Designing a minibinder against a MaoC-like protein

Our target is a MaoC-like domain-containing protein from a Rhodospirillaceae bacterium: MTNVVNDQAPFSDVIHFEDFALGDHFRYGAYEMKRDEMIAFAEQFDPEPFHLDADAAKAMGWDDLIASGPHVCSAWRRMSKDAFTAADAFVSPGWDAIRWRMPVLVGHILTVTSEVIEARPLKSRPNLGYVEFNNVIRNQHDDITTTMVTKWMIHRRSGD

We start from this 88-residue minibinder: MSRAERLERRMDPAQRELLEYLRRRQRAVRRERAAALAAGDPAAAHPKGRVIFFLPGLRYELKDPEDHAVADRLFRRWVERRARRARR

Folding the sequences together gives this model.
Amino acid sequence: MTNVVNDQAPFSDVIHFEDFALGDHFRYGAYEMKRDEMIAFAEQFDPEPFHLDADAAKAMGWDDLIASGPHVCSAWRRMSKDAFTAADAFVSPGWDAIRWRMPVLVGHILTVTSEVIEARPLKSRPNLGYVEFNNVIRNQHDDITTTMVTKWMIHRRSGD
Amino acid sequence: MSRAERLERRMDPAQRELLEYLRRRQRAVRRERAAALAAGDPAAAHPKGRVIFFLPGLRYELKDPEDHAVADRLFRRWVERRARRARR
């Protein structure tokens, strides 16, 4: 099957630094927060009773088990990797300004809006550009659960 | 039948409706931009305020606020259907 139909295949080419512009918005995701995965994460990295035991979470007033904050950030990373899989990425120098604004429960479906808030070439690394995103993570009720700033070094297009 | 068409047949109906909408509007956006470039409009070379929707392996650029609202509504319908299945 040949799938090269320009009006149907939006970004089939490799994504490079020049494909990002200040103020661009990306909307992606649909990541389900599953009970067993939430417990496994908490057992290894964040063993609080309310992340391990639904009755403990209910005793605190929530309807069910709540996700570890770092697990929500990892879900964001999985969603962003899947969305930007065609990008010729180098590495990320970090994440900033993480705010967990409301609990994420078992069964929440997370989605993301990422806005480009900085895009510039790297003078010290001429084949790379720097892109910075403001990310808003929402559940299926459109509630903002988490916000974070993320940073990315991505290869420039050859022959610039 | 193309690979894309086979995938569409297996999709949740709400996801398929979203994909069909995005394809139609992307074609219109591309035609409008090509016409503007041919007419020498410098803004067409440097579009502003783009919104890009990602579905797995695909992305769509939209610029019309009404298209953004429709796409968001269809996207939310799909997400709500997923959430209902997850609550079982």
């Amino acid at each position: 099957m040949t799938n090269v139909v320009n009006d149907q295949a939006p970004f089939s080419d490799v994504i490079h630094f020049e494909d990002f512009a200040l103020g661009d918005h990306f909307r992606y995701g649909a990541y389900e927060m599953k009970r067993d995965e939430m417990i496994a994460f908490a057992e290894q990295f964040d063993p609080e009773p309310f992340h391990l035991d639904a009755d403990a979470a209910k005793a605190m007033g929530w309807d069910d088990l709540i996700a570890s904050g770092p697990h929500v950030c990892s879900a964001w990373r999985r969603m962003s990797k899947d969305a930007f899989t065609a990008a010729d990425a180098f590495v990320s120098p970090g994440w900033d300004a993480i705010r967990w604004r409301m609990p994420v429960l078992v069964g929440h479906i997370l989605t993301v809006t990422s806005e480009v808030i900085e895009a510039r070439p790297l003078k010290s690394r001429p084949n790379l550009g720097y892109v910075e995103f403001n990310n808003v993570i929402r559940n299926q009720h459109d509630d903002i659960t988490t916000t974070m700033v993320t940073k990315w070094m991505i290869h420039r297009r050859s022959g610039d | 039948m193309s690979r894309a068409e086979r995938l569409e047949r297996r999709m949740d109906p709400a996801q398929r409706e979203l994909l069909e909408y995005l394809r139609r509007r992307q074609r219109a956006v591309r035609r409008e931009r090509a016409a503007a470039l041919a007419a020498g409009d410098p803004a067409a070379a440097h579009p502003k305020g783009r919104v890009i929707f990602f579905l797995p392996g695909l992305r769509y650029e939209l610029k019309d606020p009404e298209d953004h609202a429709v796409a968001d509504r269809l996207f939310r319908r799909w997400v709500e259907r997923r959430a209902r299945r997850a609550r079982r």

The site centres on the target strand from D24 to Y28, which pairs with the binder's first strand. The binder's second helix meets the target's N-terminal loop, and its third lies across target I109, T111 and Q140. Nothing here is measured: every structure and every effect on binding is a model's prediction. Each candidate is built on the best design so far, the template, and compared with it. Mutations always name binder residues.

We begin with Q26N+L58K+E80R. In the second strand, L58 rests on target P10; in the helices, E80 grazes target Q140 and Q26 has no stable partner. Engineered into the template, these mutations tighten predicted binding, and we keep them. K58 only brushes target Q8, while binder F54 gains target I15. That added burial may help, but no single mutation can take the credit.

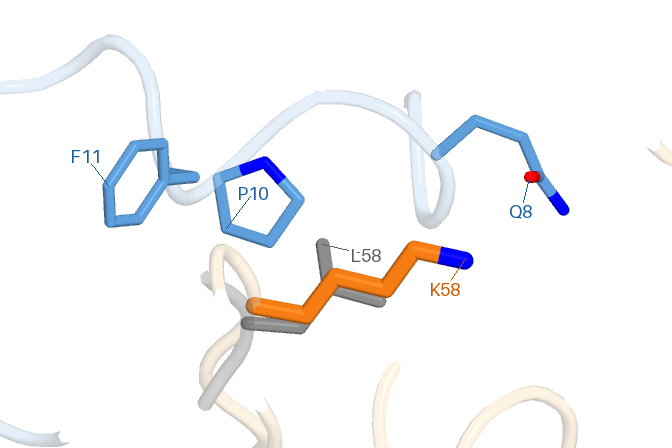
L58K near target Q8, P10 and F11, with the old side chain gray, the new one orange and target residues blue. The close-ups each come from a single predicted structure, whose polar contacts are dashed; a bond that most other predictions lack is treated as absent in the text.

Now look at R30K+R50Q+A86T. R30 touches target P10 and A86 touches target E32, while R50, in a loop, forms a salt bridge with target D24 and a hydrogen bond to the target's D19 backbone. The predicted call is reduced binding. K30 lets go, and Q50 keeps only backbone bonding, so the loss of either arginine could be responsible.

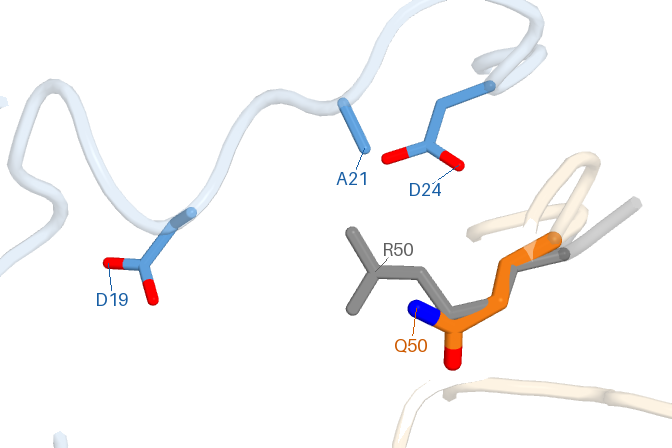
R50Q beside target D19, A21 and D24.

Next is R27K+V51T. Binder R27 grazes target D7, and V51 lightly meets target H25 and R27. For predicted binding, the pair is detrimental. K27 loses touch, T51 settles against target H25, and binder A86 leaves target E32. These small changes offer no clear explanation.

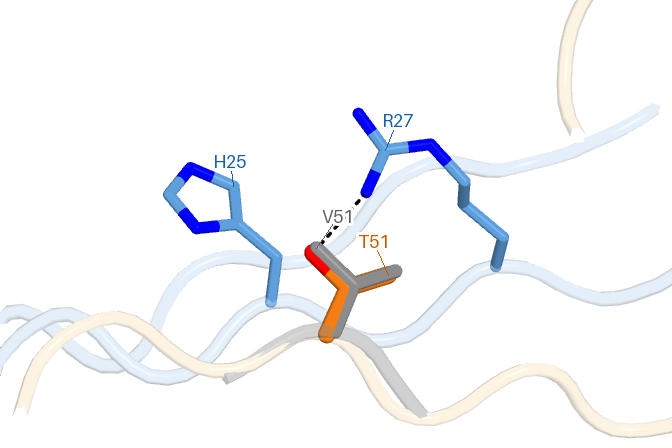
V51T with target H25 and R27.

F53W+A83I alters a strand residue lying on target R27 and a third-helix residue against target Q140. Where these mutations are made, modelled affinity falls steeply. The binder can no longer be placed reliably. Both side chains grow, so crowding is plausible, though we cannot say at which position.

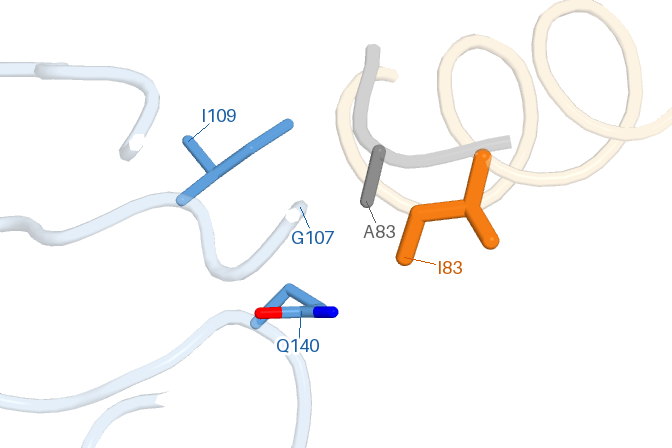
A83I with target G107, I109 and Q140.

In R59G+R82L, the first arginine touches target I15, and the second hydrogen-bonds to the backbone of target A30. Built into the template, the pair tightens computed binding and is carried forward. G59 has no lasting contact, L82 lies against target I109, and binder F54 gains target F11. Better hydrophobic packing may be the reason, though the mutations are not tested separately.

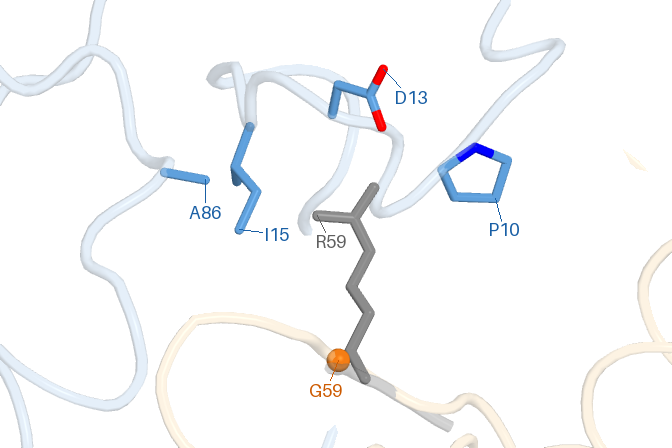
R59G with target P10, D13, I15 and A86.

Consider G49T+R50L+F54W. G49 skims target G23, R50 holds target D19 and D24, and F54 sits among target F11, I15, F26, A83 and F84. The prediction is greatly reduced binding. The binder shifts, T49 skims target D24 and H25, L50 lies on target H25 and F26, and W54 loses its hold. Leucine cannot form the salt bridge, and tryptophan may be too large for the hydrophobic patch.

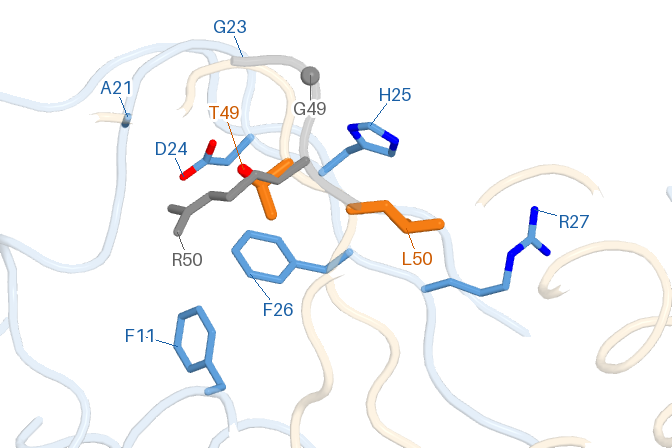
G49T+R50L with target G23, D24, H25 and F26.

With F53Y+K58N, we change the ring on target R27 and a lysine just reaching target A83. For predicted binding, this is about neutral, so the template stays. N58 brushes target N6, and Y53 still lies on target R27, suggesting that either ring can serve there.

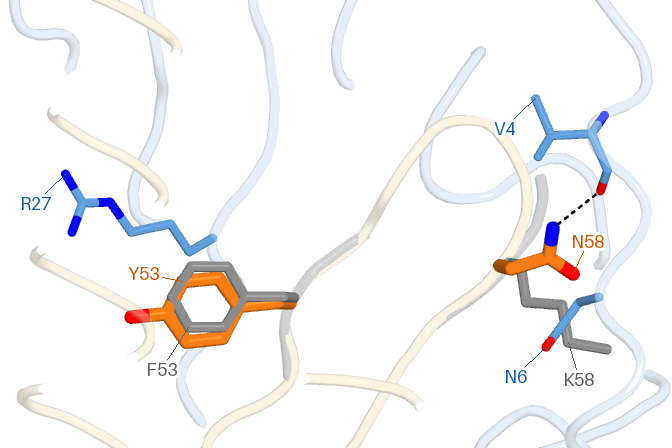
F53Y+K58N with target V4, N6 and R27.

R50Q+I52A changes the arginine bridging to target D24 and a strand isoleucine touching target F11, D24 and F26. With both in place, expected affinity drops sharply. Their backbone strand pairing survives, but the binder shifts and its F54 loses target F11 and I15. Strand pairing apparently needs support from the side chains.

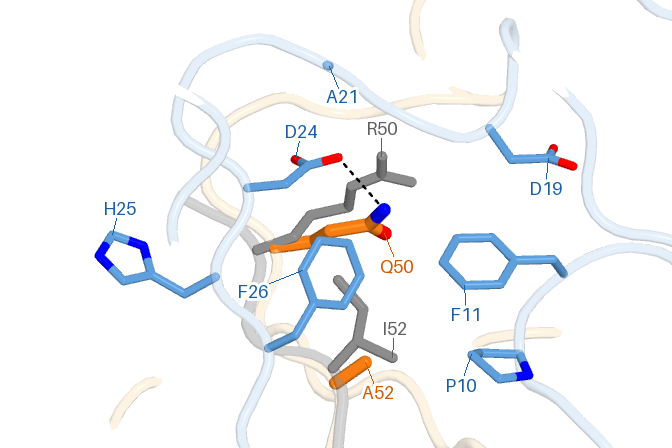
R50Q+I52A with target F11, D19, D24 and F26.

Then comes L37R+R50Y+A86E. L37 grazes target D7, R50 holds target D19 and D24, and A86 meets target E32. Introduced into the template, the set loosens modelled binding. The strand pairing rearranges, Y50 turns to target H25 and R27, R37 approaches target R157, and E86 sits by target E32. Both the lost salt bridge and like-charge repulsion may contribute.

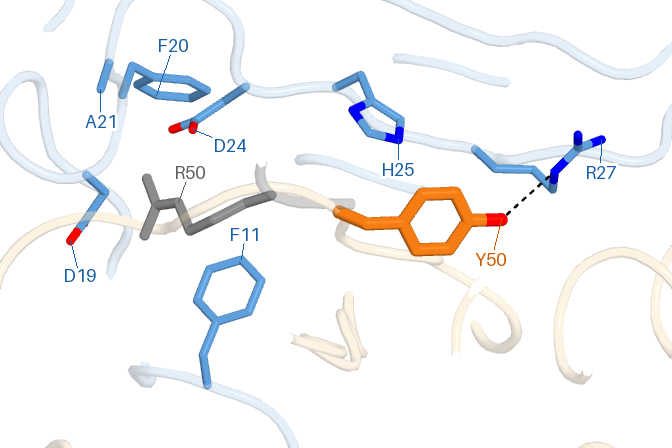
R50Y with target D19, D24, H25 and R27.

Look now at H68I, in the third helix, where the histidine has no lasting target contact. The predicted call is enhanced binding, and this becomes the template. I68 has no partner either, but the binder shifts, bringing its R30 onto target P10 and its H46 to target E18 and A21. The effect seems indirect, and the contacts leave its cause open.

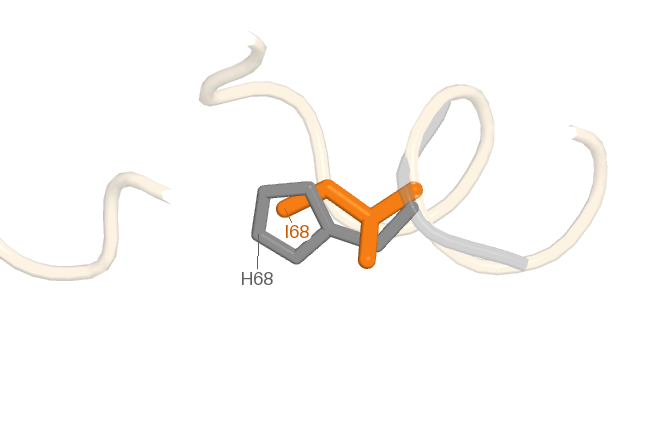
H68I, with no target residue close enough to draw.

Y60W replaces a second-strand tyrosine resting on target P10. For computed binding, it is roughly neutral and is not kept. Both W60 and binder R30 come away from that proline, which suggests this packing is dispensable.

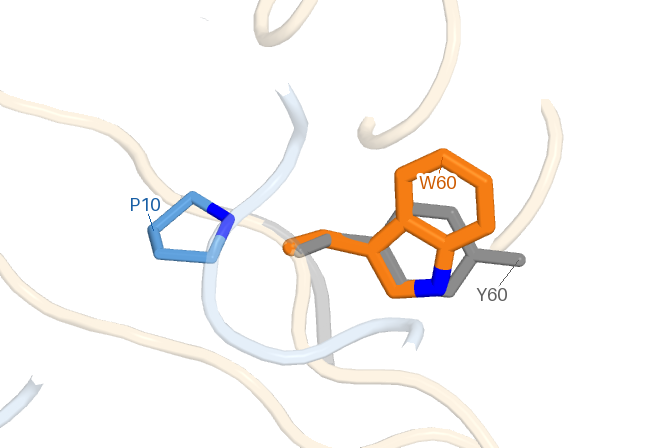
Y60W with target P10.

F75L replaces a third-helix ring lying against target Y28 and T111. Where it is made, predicted affinity is essentially preserved, and the template stands. L75 loses those contacts and binder H46 disengages, but new backbone hydrogen bonds from binder G49 and R50 may compensate.

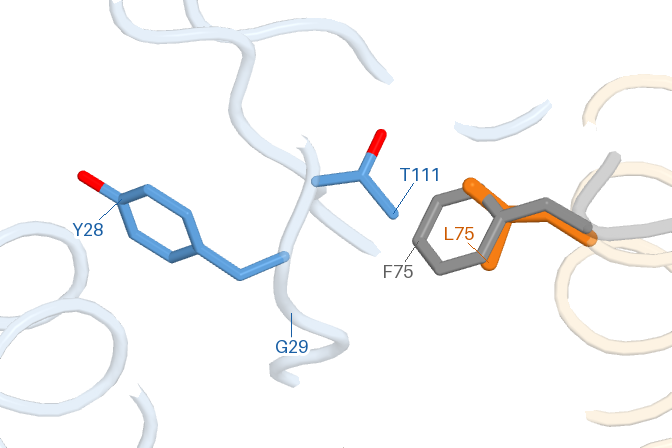
F75L with target Y28, G29 and T111.

R50N changes only the arginine that holds target D19 and D24. Engineered into the template, it greatly loosens predicted binding. N50 makes a backbone bond to target H25, the binder shifts, and the salt bridge is gone. This isolates position 50: a short, neutral side chain apparently cannot replace arginine's reach and charge.

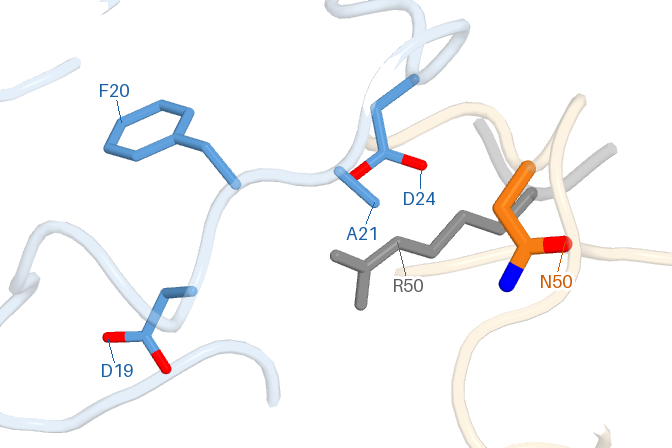
R50N with target D19, F20, A21 and D24.

Take I52R+G59R. I52 touches target F11 and F26, and G59 skims target P10 and F11. The prediction is little change in binding, so we keep the template. In a shifted pose, R52 retains its strand pairing and target F26 while reaching target D19 and D24, and R59 meets target D13 and I15. Arginine's long stem may stand in for isoleucine, but the added polar contacts bring no evident net gain.

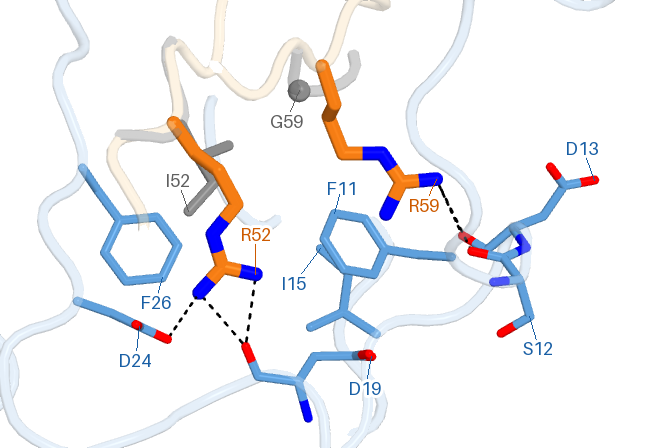
I52R+G59R with target D13, I15, D19, D24 and F26.

In R30G+R50M+R88I, R30 lies along target Q8 to P10, R50 holds target D19 and D24, and R88 has no stable partner. For modelled binding, the set is strongly detrimental. The binder shifts, G30 only grazes target Q8, and M50 moves onto target H25 and F26. Length without charge seems insufficient at position 50, and glycine may also weaken the second helix.

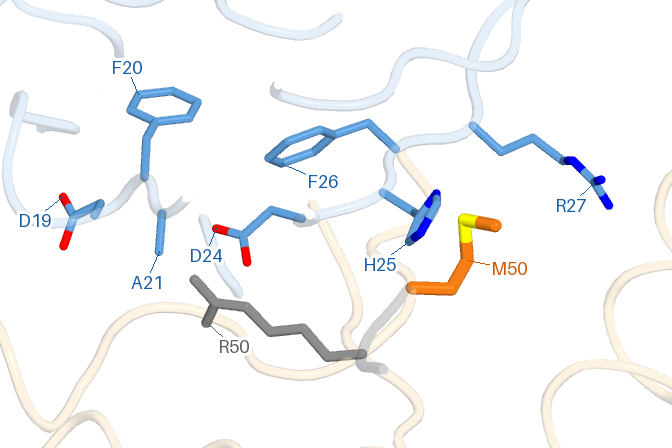
R50M with target D19, D24, H25 and F26.

We turn to V51D+D72N+R88W. V51 rests on target H25 and R27, D72 forms a salt bridge with that same arginine, and R88 is free of the target. Where these are made, expected affinity slips. D51 now bridges to target R27, N72 hardly reaches it, and W88 stays free. The relocated bridge may not repay the lost packing, and aspartate generally suits strands poorly.

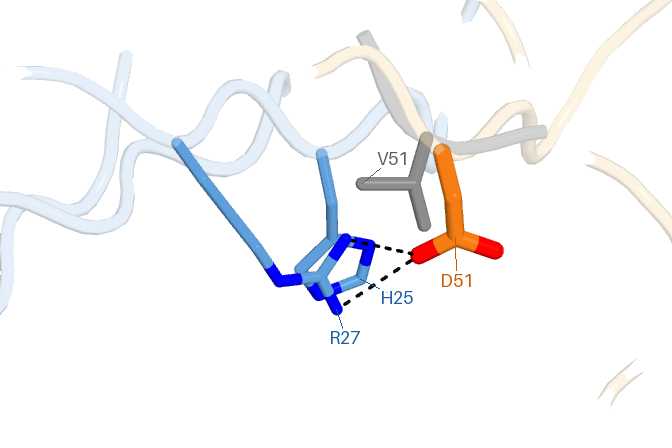
V51D with target H25 and R27.

The best design overall carries Q26N+L58K+R59G+H68I+E80R+R82L. It has a confidently modelled interface and is predicted to bind far better than the start: MSRAERLERRMDPAQRELLEYLRRRNRAVRRERAAALAAGDPAAAHPKGRVIFFLPGKGYELKDPEDIAVADRLFRRWVRRLARRARR

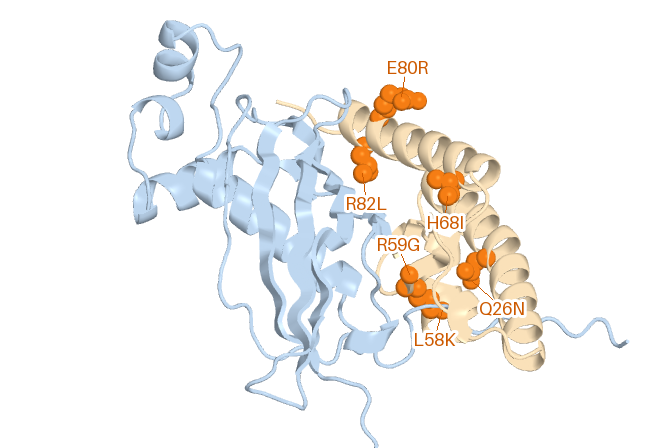
The whole final complex, with the target pale blue, the binder pale orange and side chains that differ from the start as orange spheres.

So what does this target want? The predictions favor a binder strand paired with target H25 and R27, preceded by an arginine at position 50 that reaches target D19 and D24. Every candidate replacing that arginine fares worse. On the less direct evidence of combined mutations, they favor valine at binder position 51, a substantial side chain at 52, phenylalanine or tyrosine at 53, and phenylalanine at 54, in the hydrophobic patch around target F26.

Around that core, the favored design places D72 by target R27, L82 on target I109, and isoleucine at 68, away from the target. Binder positions 60 and 75 tolerate the substitutions tried. The predictions argue against a neutral residue at binder position 50 and, more tentatively, against tryptophan at 53 or 54, extra bulk at 83, and like charges facing across the interface.